Reshaping a minibinder for the plasmid stabilization protein ParE

The target was the plasmid stabilization protein ParE from Rhodobacterales, or possibly one domain of it. The site lay mostly toward its amino terminus, where a short strand and the helices that follow it offered a mix of hydrophobic and charged side chains. All structures and binding verdicts here came from computation, not experiment.

The target sequence was: MKPWRLTPRAQDSLIDIALWTLDTFGPVQAELYEEELVARCTAAAEGRASTQDCALLLDDGAATGLRFTRAGEHFAVFLETEAEVIFVDFLHARTDLPARIAALRALRG

The starting binder, 63 residues long, was: MRRRRSRRRRRRRRRIFRRLKKRYREDLREAFERNSEGGFNTMPPEEYFRIFKKFLRAMLAVQ

This binder had no reliable predicted position on ParE. A script chose substitutions and applied them to the best design so far, called the parent. Only a mutant that improved on its parent passed its substitutions on.

Arginine in place of Lys21 left the binder about as potent as the parent in the prediction. Arg21 lay against the target's Leu19 and formed a salt bridge with its Asp23. The swap conserved a long, positive side chain, which may be why it brought no advantage.

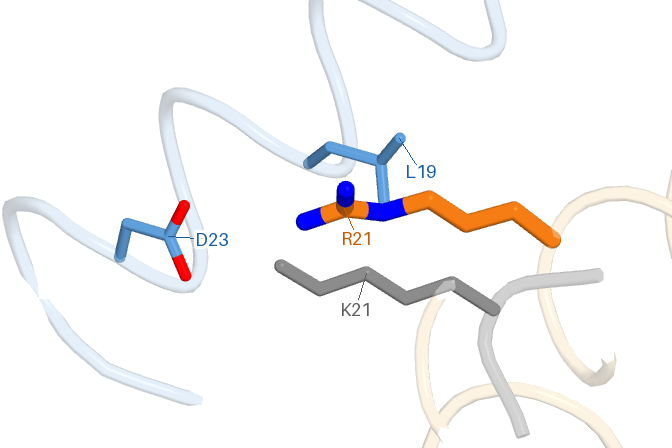
Arginine in place of Lys21, with the old side chain gray, the new one orange, and target residues Leu19 and Asp23 blue. The close-ups each come from a single predicted structure, whose polar contacts are dashed; only those that persist from model to model count as bonds in the text.

Asparagine in place of Phe49, in the second helix, yielded a binder expected to grip about as firmly as the parent. Neither design could be placed reliably, so contacts offered no explanation.

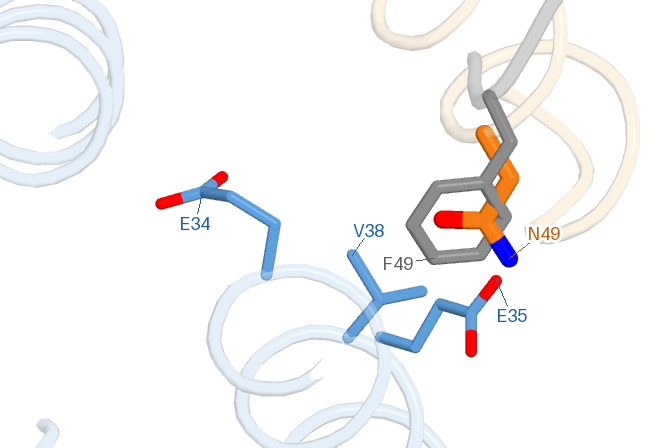
Asparagine in place of Phe49, with target residues Glu34, Glu35 and Val38.

Valine in place of Met59 was predicted to leave the binder better able to bind. The model now settled on a position, with Val59 in the second helix resting on the target's Leu22. A compact, branched side chain may have suited that hydrophobic spot better than flexible methionine. This mutant became the parent.

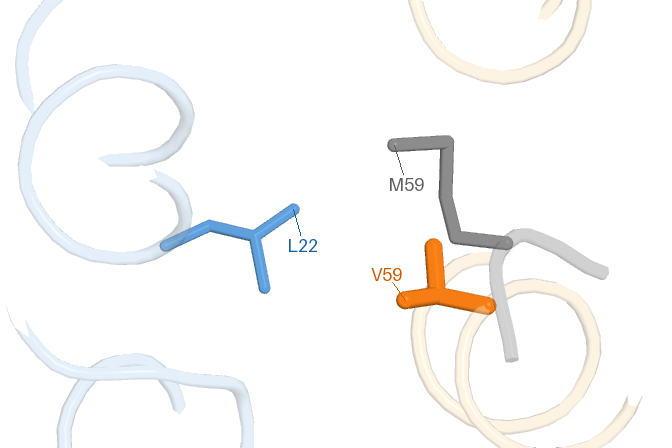
Valine in place of Met59, with target residue Leu22.

For glutamine in place of Arg25, phenylalanine in place of Arg29, and tyrosines in place of Phe40 and Phe49, the computed outcome was a loss. In the parent, the two first-helix arginines had paired with the target's Asp16 and Asp12, and Phe49 had covered its Glu34, Glu35 and Val38. The mutant had no dependable placement. Removing both salt bridges may have contributed, but no substitution was isolated.

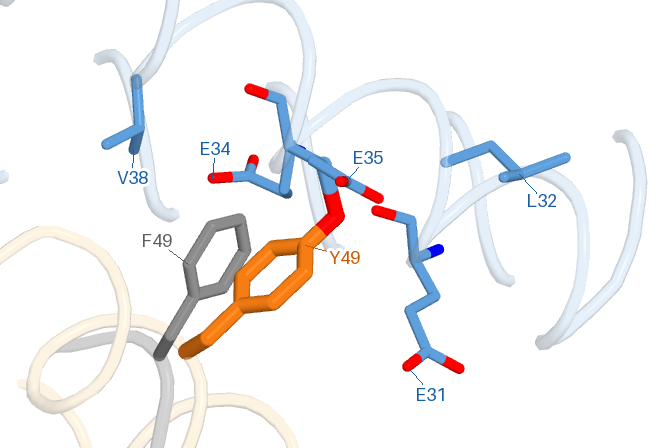
Tyrosine in place of Phe49, with target residues including Glu34, Glu35 and Val38.

With alanine in place of Arg25, glutamate in place of Pro45, phenylalanine in place of Tyr48 and valine in place of Phe55, the binder was predicted to underperform the parent badly. The old residues had touched a broad stretch of ParE, including Trp4, Leu14, Ile15, Leu19 and Leu22, and the mutant's position became uncertain. Shrinking two side chains plausibly left too little to cover that hydrophobic surface.

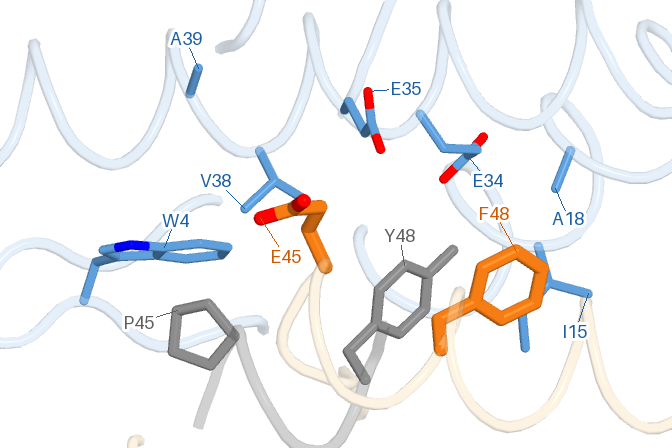
Phenylalanine in place of Tyr48 and glutamate in place of Pro45, overlaid on the parent's pose, with target residues including Trp4, Ile15 and Glu34.

Glutamate in place of Lys21, histidine in place of Arg29 and arginine in place of Leu56 gave a modelled interface likely worse than the parent's. Lys21 and Arg29 had paired with the target's Asp23 and Asp12, while Leu56 had leaned on its Pro27 and Glu31. No clear placement survived. Repulsion between the new glutamate and ParE's Asp23 was one possible cause.

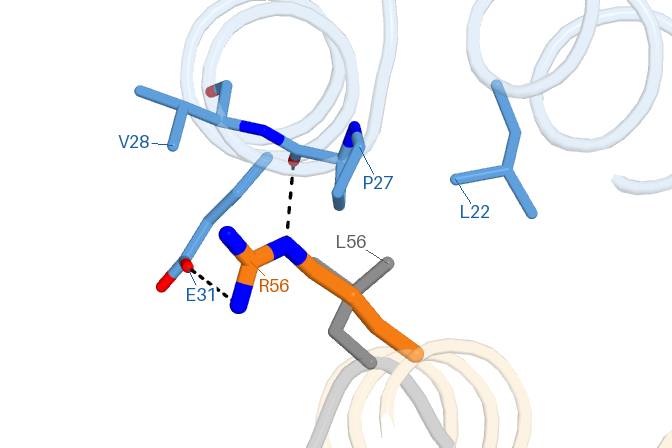
Arginine in place of Leu56, with target residues Leu22, Pro27, Val28 and Glu31.

Valine in place of Leu28, lysine in place of Glu37 and leucine in place of Phe49 rendered the binder more potent in the prediction. Val28 kept the contact with the target's Ile15 and added its Gln11, while Lys37, in the connecting loop, only grazed its Arg5. Leu49 stayed on ParE's Val38 but no longer reached its Glu34 and Glu35, perhaps leaving those charges better exposed to water. All three were carried forward, with the credit shared.

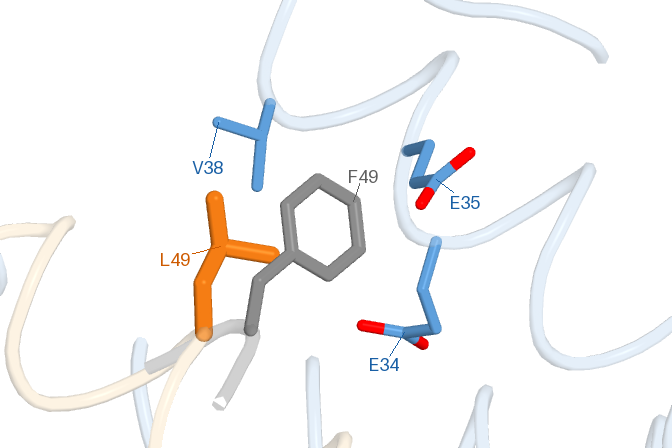
Leucine in place of Phe49, with target residues Glu34, Glu35 and Val38.

Glycine in place of Pro45 and leucine in place of Phe52 yielded a binder predicted to grip far more firmly. At the start of the second helix, Pro45 had rested against the target's Trp4, whereas Gly45 made a backbone-to-backbone hydrogen bond with it. Glycine has the amide hydrogen and flexibility that proline lacks, which may have helped it meet the target's strand.

Leu52 kept only the target's Glu34 from phenylalanine's wider footprint. Elsewhere, the binder's Asn35 and Pro44 picked up ParE's Arg5, and Tyr48 reached ParE's Leu6. Either substitution could have driven the gain, and both were kept.

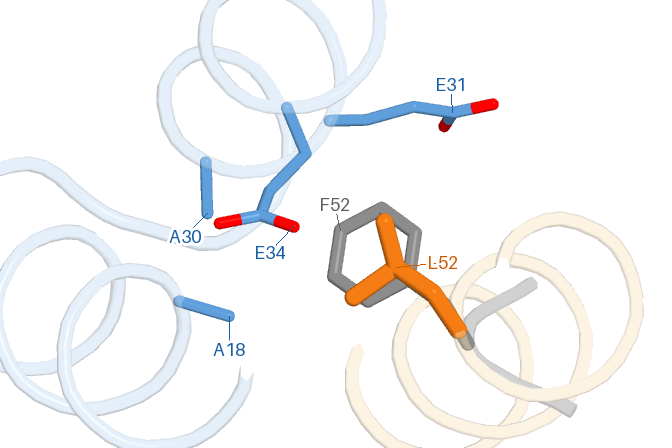
Leucine in place of Phe52, with target residues Ala18, Ala30, Glu31 and Glu34.

Valine in place of Phe17, alanine in place of Phe32, leucine in place of Met43 and phenylalanine in place of Leu56 were expected to leave the binder better able to bind. Phe56 retained the target's Pro27, Ala30 and Glu31 and added its Ala18, possibly filling room vacated by the binder's Phe52. Leu43 preserved methionine's backbone hydrogen bond with ParE's Leu6 and its packing on ParE's Gln11. Ala32 gave up most of the old ring's contact, and position 17 stayed off the interface. With other contacts both gained and lost, the cause was uncertain. All four entered the parent.

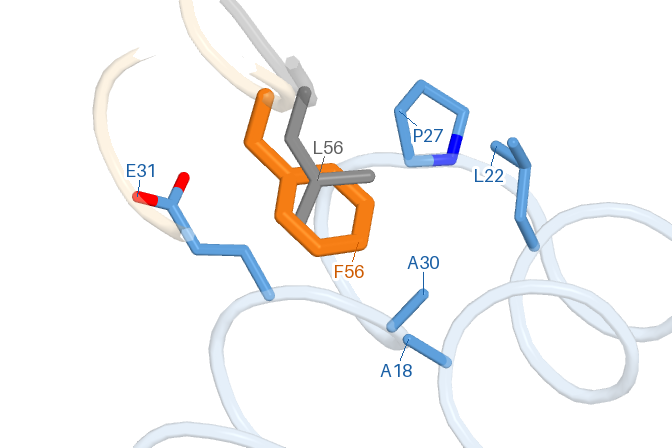
Phenylalanine in place of Leu56, with target residues Ala18, Leu22, Pro27, Ala30 and Glu31.

For arginine in place of Lys21, alanine in place of Val28, glutamine in place of Tyr48 and arginine in place of Lys53, the predicted result was a large loss. Tyr48 had spanned the target's Leu6, Leu14, Glu34 and Val38, linking strand and helices, but Gln48 reached only its Arg5 and Leu6. Ala28 lost steady contact, Arg21 switched from ParE's Asp23 to Asp16, and Arg53 dropped the salt bridge to ParE's Glu35. The whole binder shifted, perhaps for want of hydrophobic support.

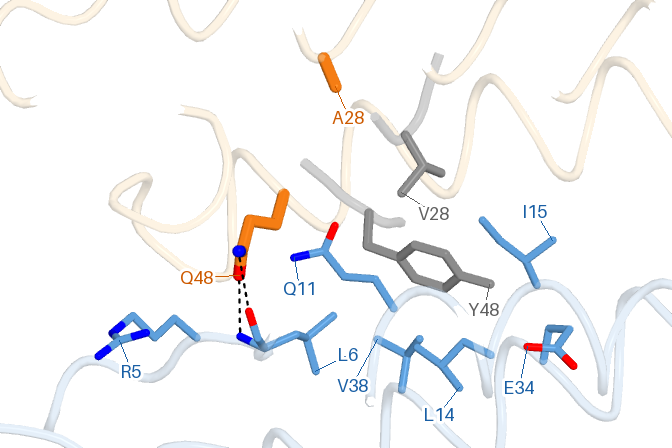
Glutamine in place of Tyr48 and alanine in place of Val28, with target residues including Leu6, Leu14, Ile15 and Val38.

With glutamate in place of Lys37 and asparagine in place of Leu43, predicted binding fell far below the parent's. By now Lys37 had formed a salt bridge with the target's Glu84, and Leu43 had been holding its Leu6 and Gln11. Neither replacement made lasting contact, the binder moved, and its Asn41 and Thr42 lost hydrogen bonds too. Either the charge reversal or the polar replacement for leucine could have unseated the loop.

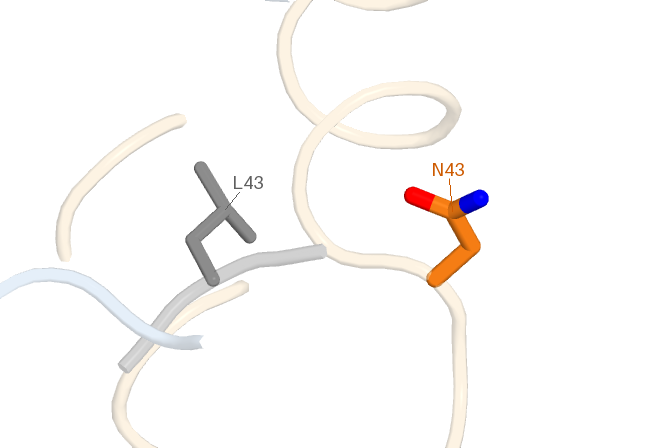
Asparagine in place of Leu43, with the parent overlaid on the mutant's pose.

Phenylalanine in place of Tyr48, this time alone, gave a computed interface likely equal to the parent's. The ring still sat on the target's Leu6, Leu14 and Val38, although the hydrogen bond to its Glu34 was gone. This suggested that the hydroxyl was dispensable while the ring stayed in place. The parent kept tyrosine.

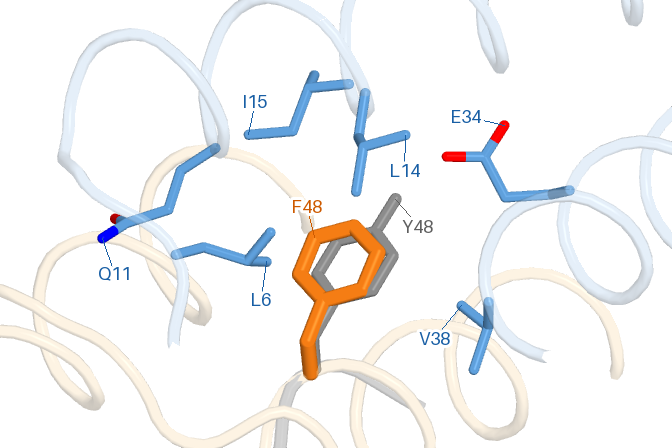
Phenylalanine in place of Tyr48, with target residues including Leu6, Leu14, Glu34 and Val38.

Leucine in place of Tyr24, isoleucines in place of Phe56 and Val59, and arginine in place of Leu60 left predicted potency about unchanged. Leu24 held the target's Ile15 but lost its Ala18 and Leu19, and Ile56 kept only its Pro27 and Glu31. Ile59 added ParE's Leu22, and Arg60 still met ParE's Pro27. New contacts may have offset the losses, which included the backbone bond from the binder's Gly45.

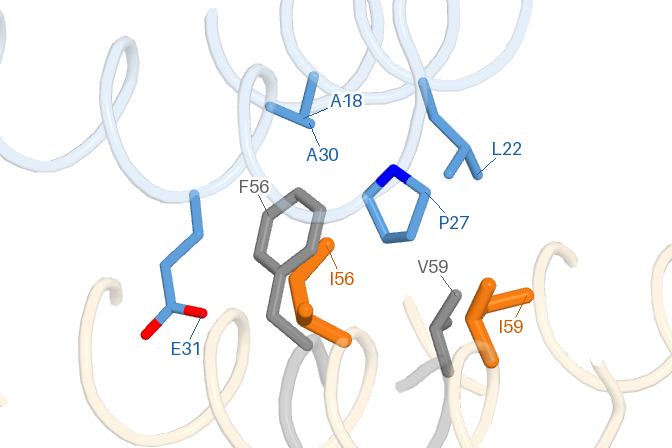
Isoleucines in place of Phe56 and Val59, with target residues including Ala18, Leu22 and Pro27.

Lysine in place of Arg3, phenylalanine in place of Tyr24, tyrosine in place of Asn35 and isoleucine in place of Phe56 yielded much the same modelled grip as the parent. Position 3 stayed off the interface, Phe24 kept the target's Ile15 and Leu19, and Tyr35 merely brushed its Arg5, losing a hydrogen bond. Ile56 again covered less than phenylalanine, suggesting that a ring was optional there.

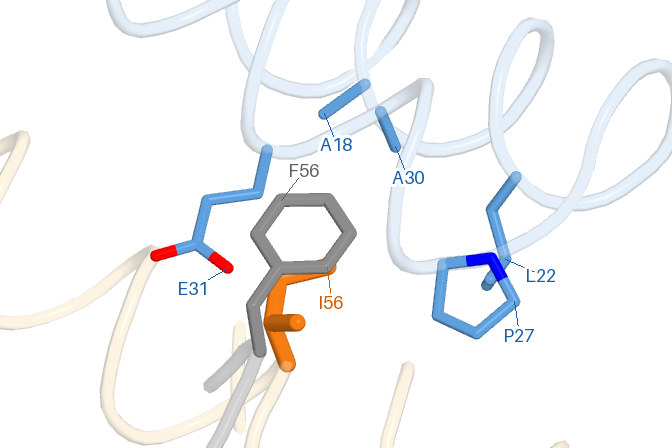
Isoleucine in place of Phe56, with target residues including Ala18, Pro27, Ala30 and Glu31.

Histidine in place of Asn41, isoleucine in place of Leu52 and glutamine in place of Lys53 were predicted to leave the binder about as able to bind. Position 41 bonded to the target's Gln11 through its backbone, which probably explained its tolerance. Ile52 met ParE's Glu34 as leucine had, while Gln53 gave up the salt bridge to ParE's Glu35.

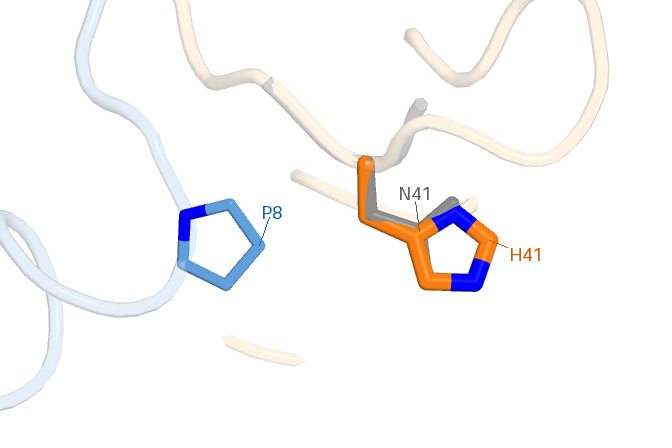
Histidine in place of Asn41, with target residue Pro8.

For glutamine in place of Ser36, the computed outcome was a wash. Neither residue at this loop position consistently touched ParE, so there was apparently little to gain or lose.

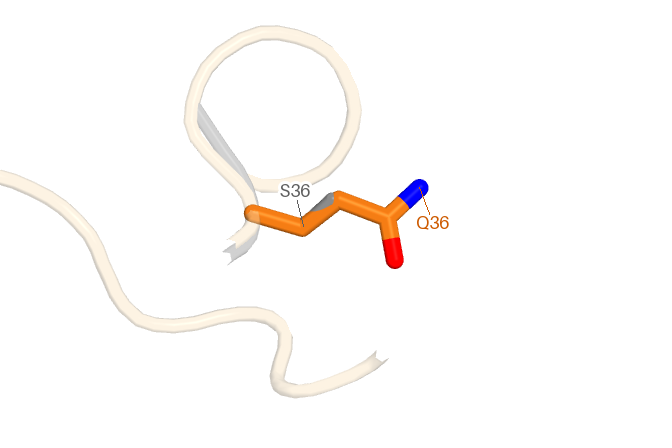
Glutamine in place of the binder's Ser36.

With valine in place of Ser36 and histidine in place of Lys53, the binder was expected to perform like the parent. Val36 stayed clear of the target. His53 replaced the salt bridge to ParE's Glu35 with a hydrogen bond, which seemed to serve as well.

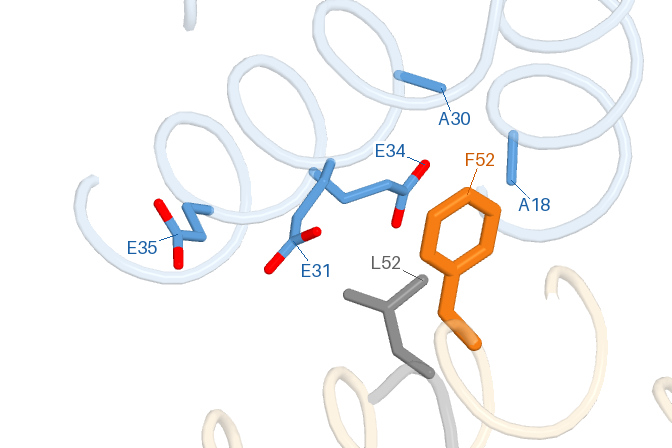
Phenylalanine in place of Leu52, with target residues Ala18, Ala30, Glu31, Glu34 and Glu35.

That comparison came just after another against the same parent, in which glutamine in place of Lys21, serine in place of Leu43, and phenylalanines in place of Leu52 and Leu60 gave a predicted interface likely far worse. Gln21 lost the salt bridge to the target's Asp23, and Phe60 left its Pro27, although Phe52 regained a broad footprint. Ser43 let go of ParE's Leu6 and Gln11, neighboring loop contacts vanished, and the binder shifted. The resemblance to the Asn43 mutant cast suspicion on a polar residue at position 43, without isolating it.

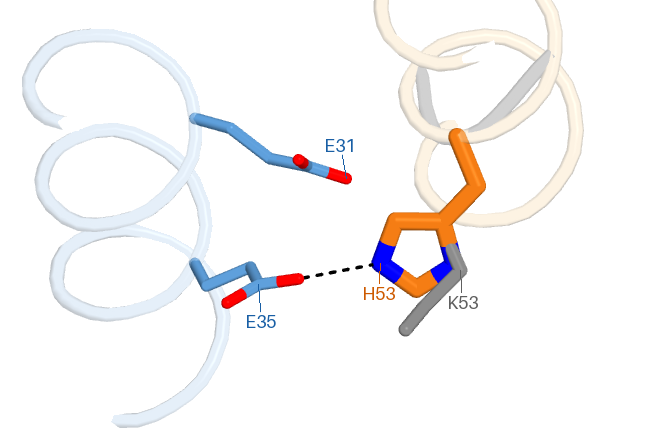
Histidine in place of Lys53, with target residues Glu31 and Glu35.

Leucine in place of Arg25 and glutamine in place of Lys53 left the binder about equally potent in the prediction. Leu25 kept the packing on the target's Ile15 without the salt bridge to its Asp16, and Gln53 hydrogen-bonded to its Glu35. Neither charge pair appeared essential in this parent, which stayed as it was.

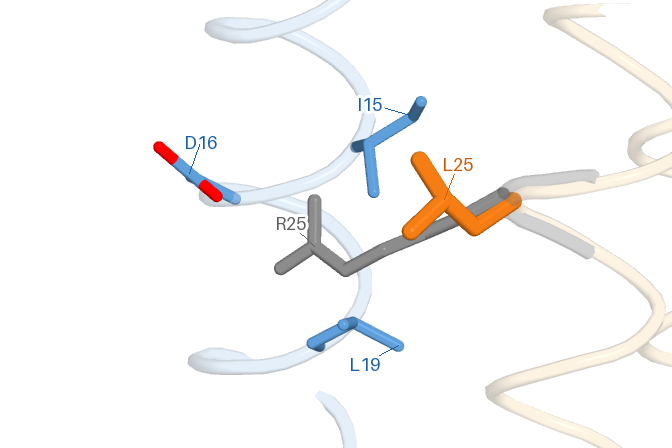
Leucine in place of Arg25, with target residues Ile15, Asp16 and Leu19.

The best design overall carried Val17, Val28, Ala32, Lys37, Leu43, Gly45, Leu49, Leu52, Phe56 and Val59. It had a confidently modelled interface and was predicted to bind far better than the start.

Its sequence was: MRRRRSRRRRRRRRRIVRRLKKRYREDVREAAERNSKGGFNTLPGEEYLRILKKFFRAVLAVQ

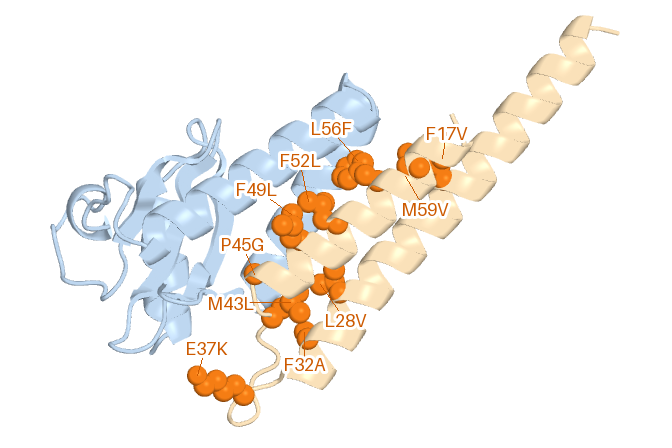
The final complex, with ParE pale blue, the binder pale orange, and side chains that differ from the start as orange spheres.

The predictions favored a binder that laid residues 41 to 45 along ParE's strand, with backbone bonds to the target's Trp4, Arg5 and Leu6. Leucine or methionine suited binder position 43, and glycine at 45 arrived with leucine at 52 in the largest gain. They also favored an aromatic ring at 48 over the target's Leu6, Leu14 and Val38, backed by leucine at 49. Hydrophobic residues at binder positions 24 and 28 covered ParE's Ile15, and those at 55, 56 and 59 covered the patch around its Leu22 and Pro27.

Positive side chains complemented the target's acids, although the charges at binder positions 25 and 53 could be spared in the best design. The changes to avoid, each seen only alongside others, were small polar residues at 43, loss of the ring at 48, shrinking 28 to alanine or 55 to valine, and negative charge at 21 or 37.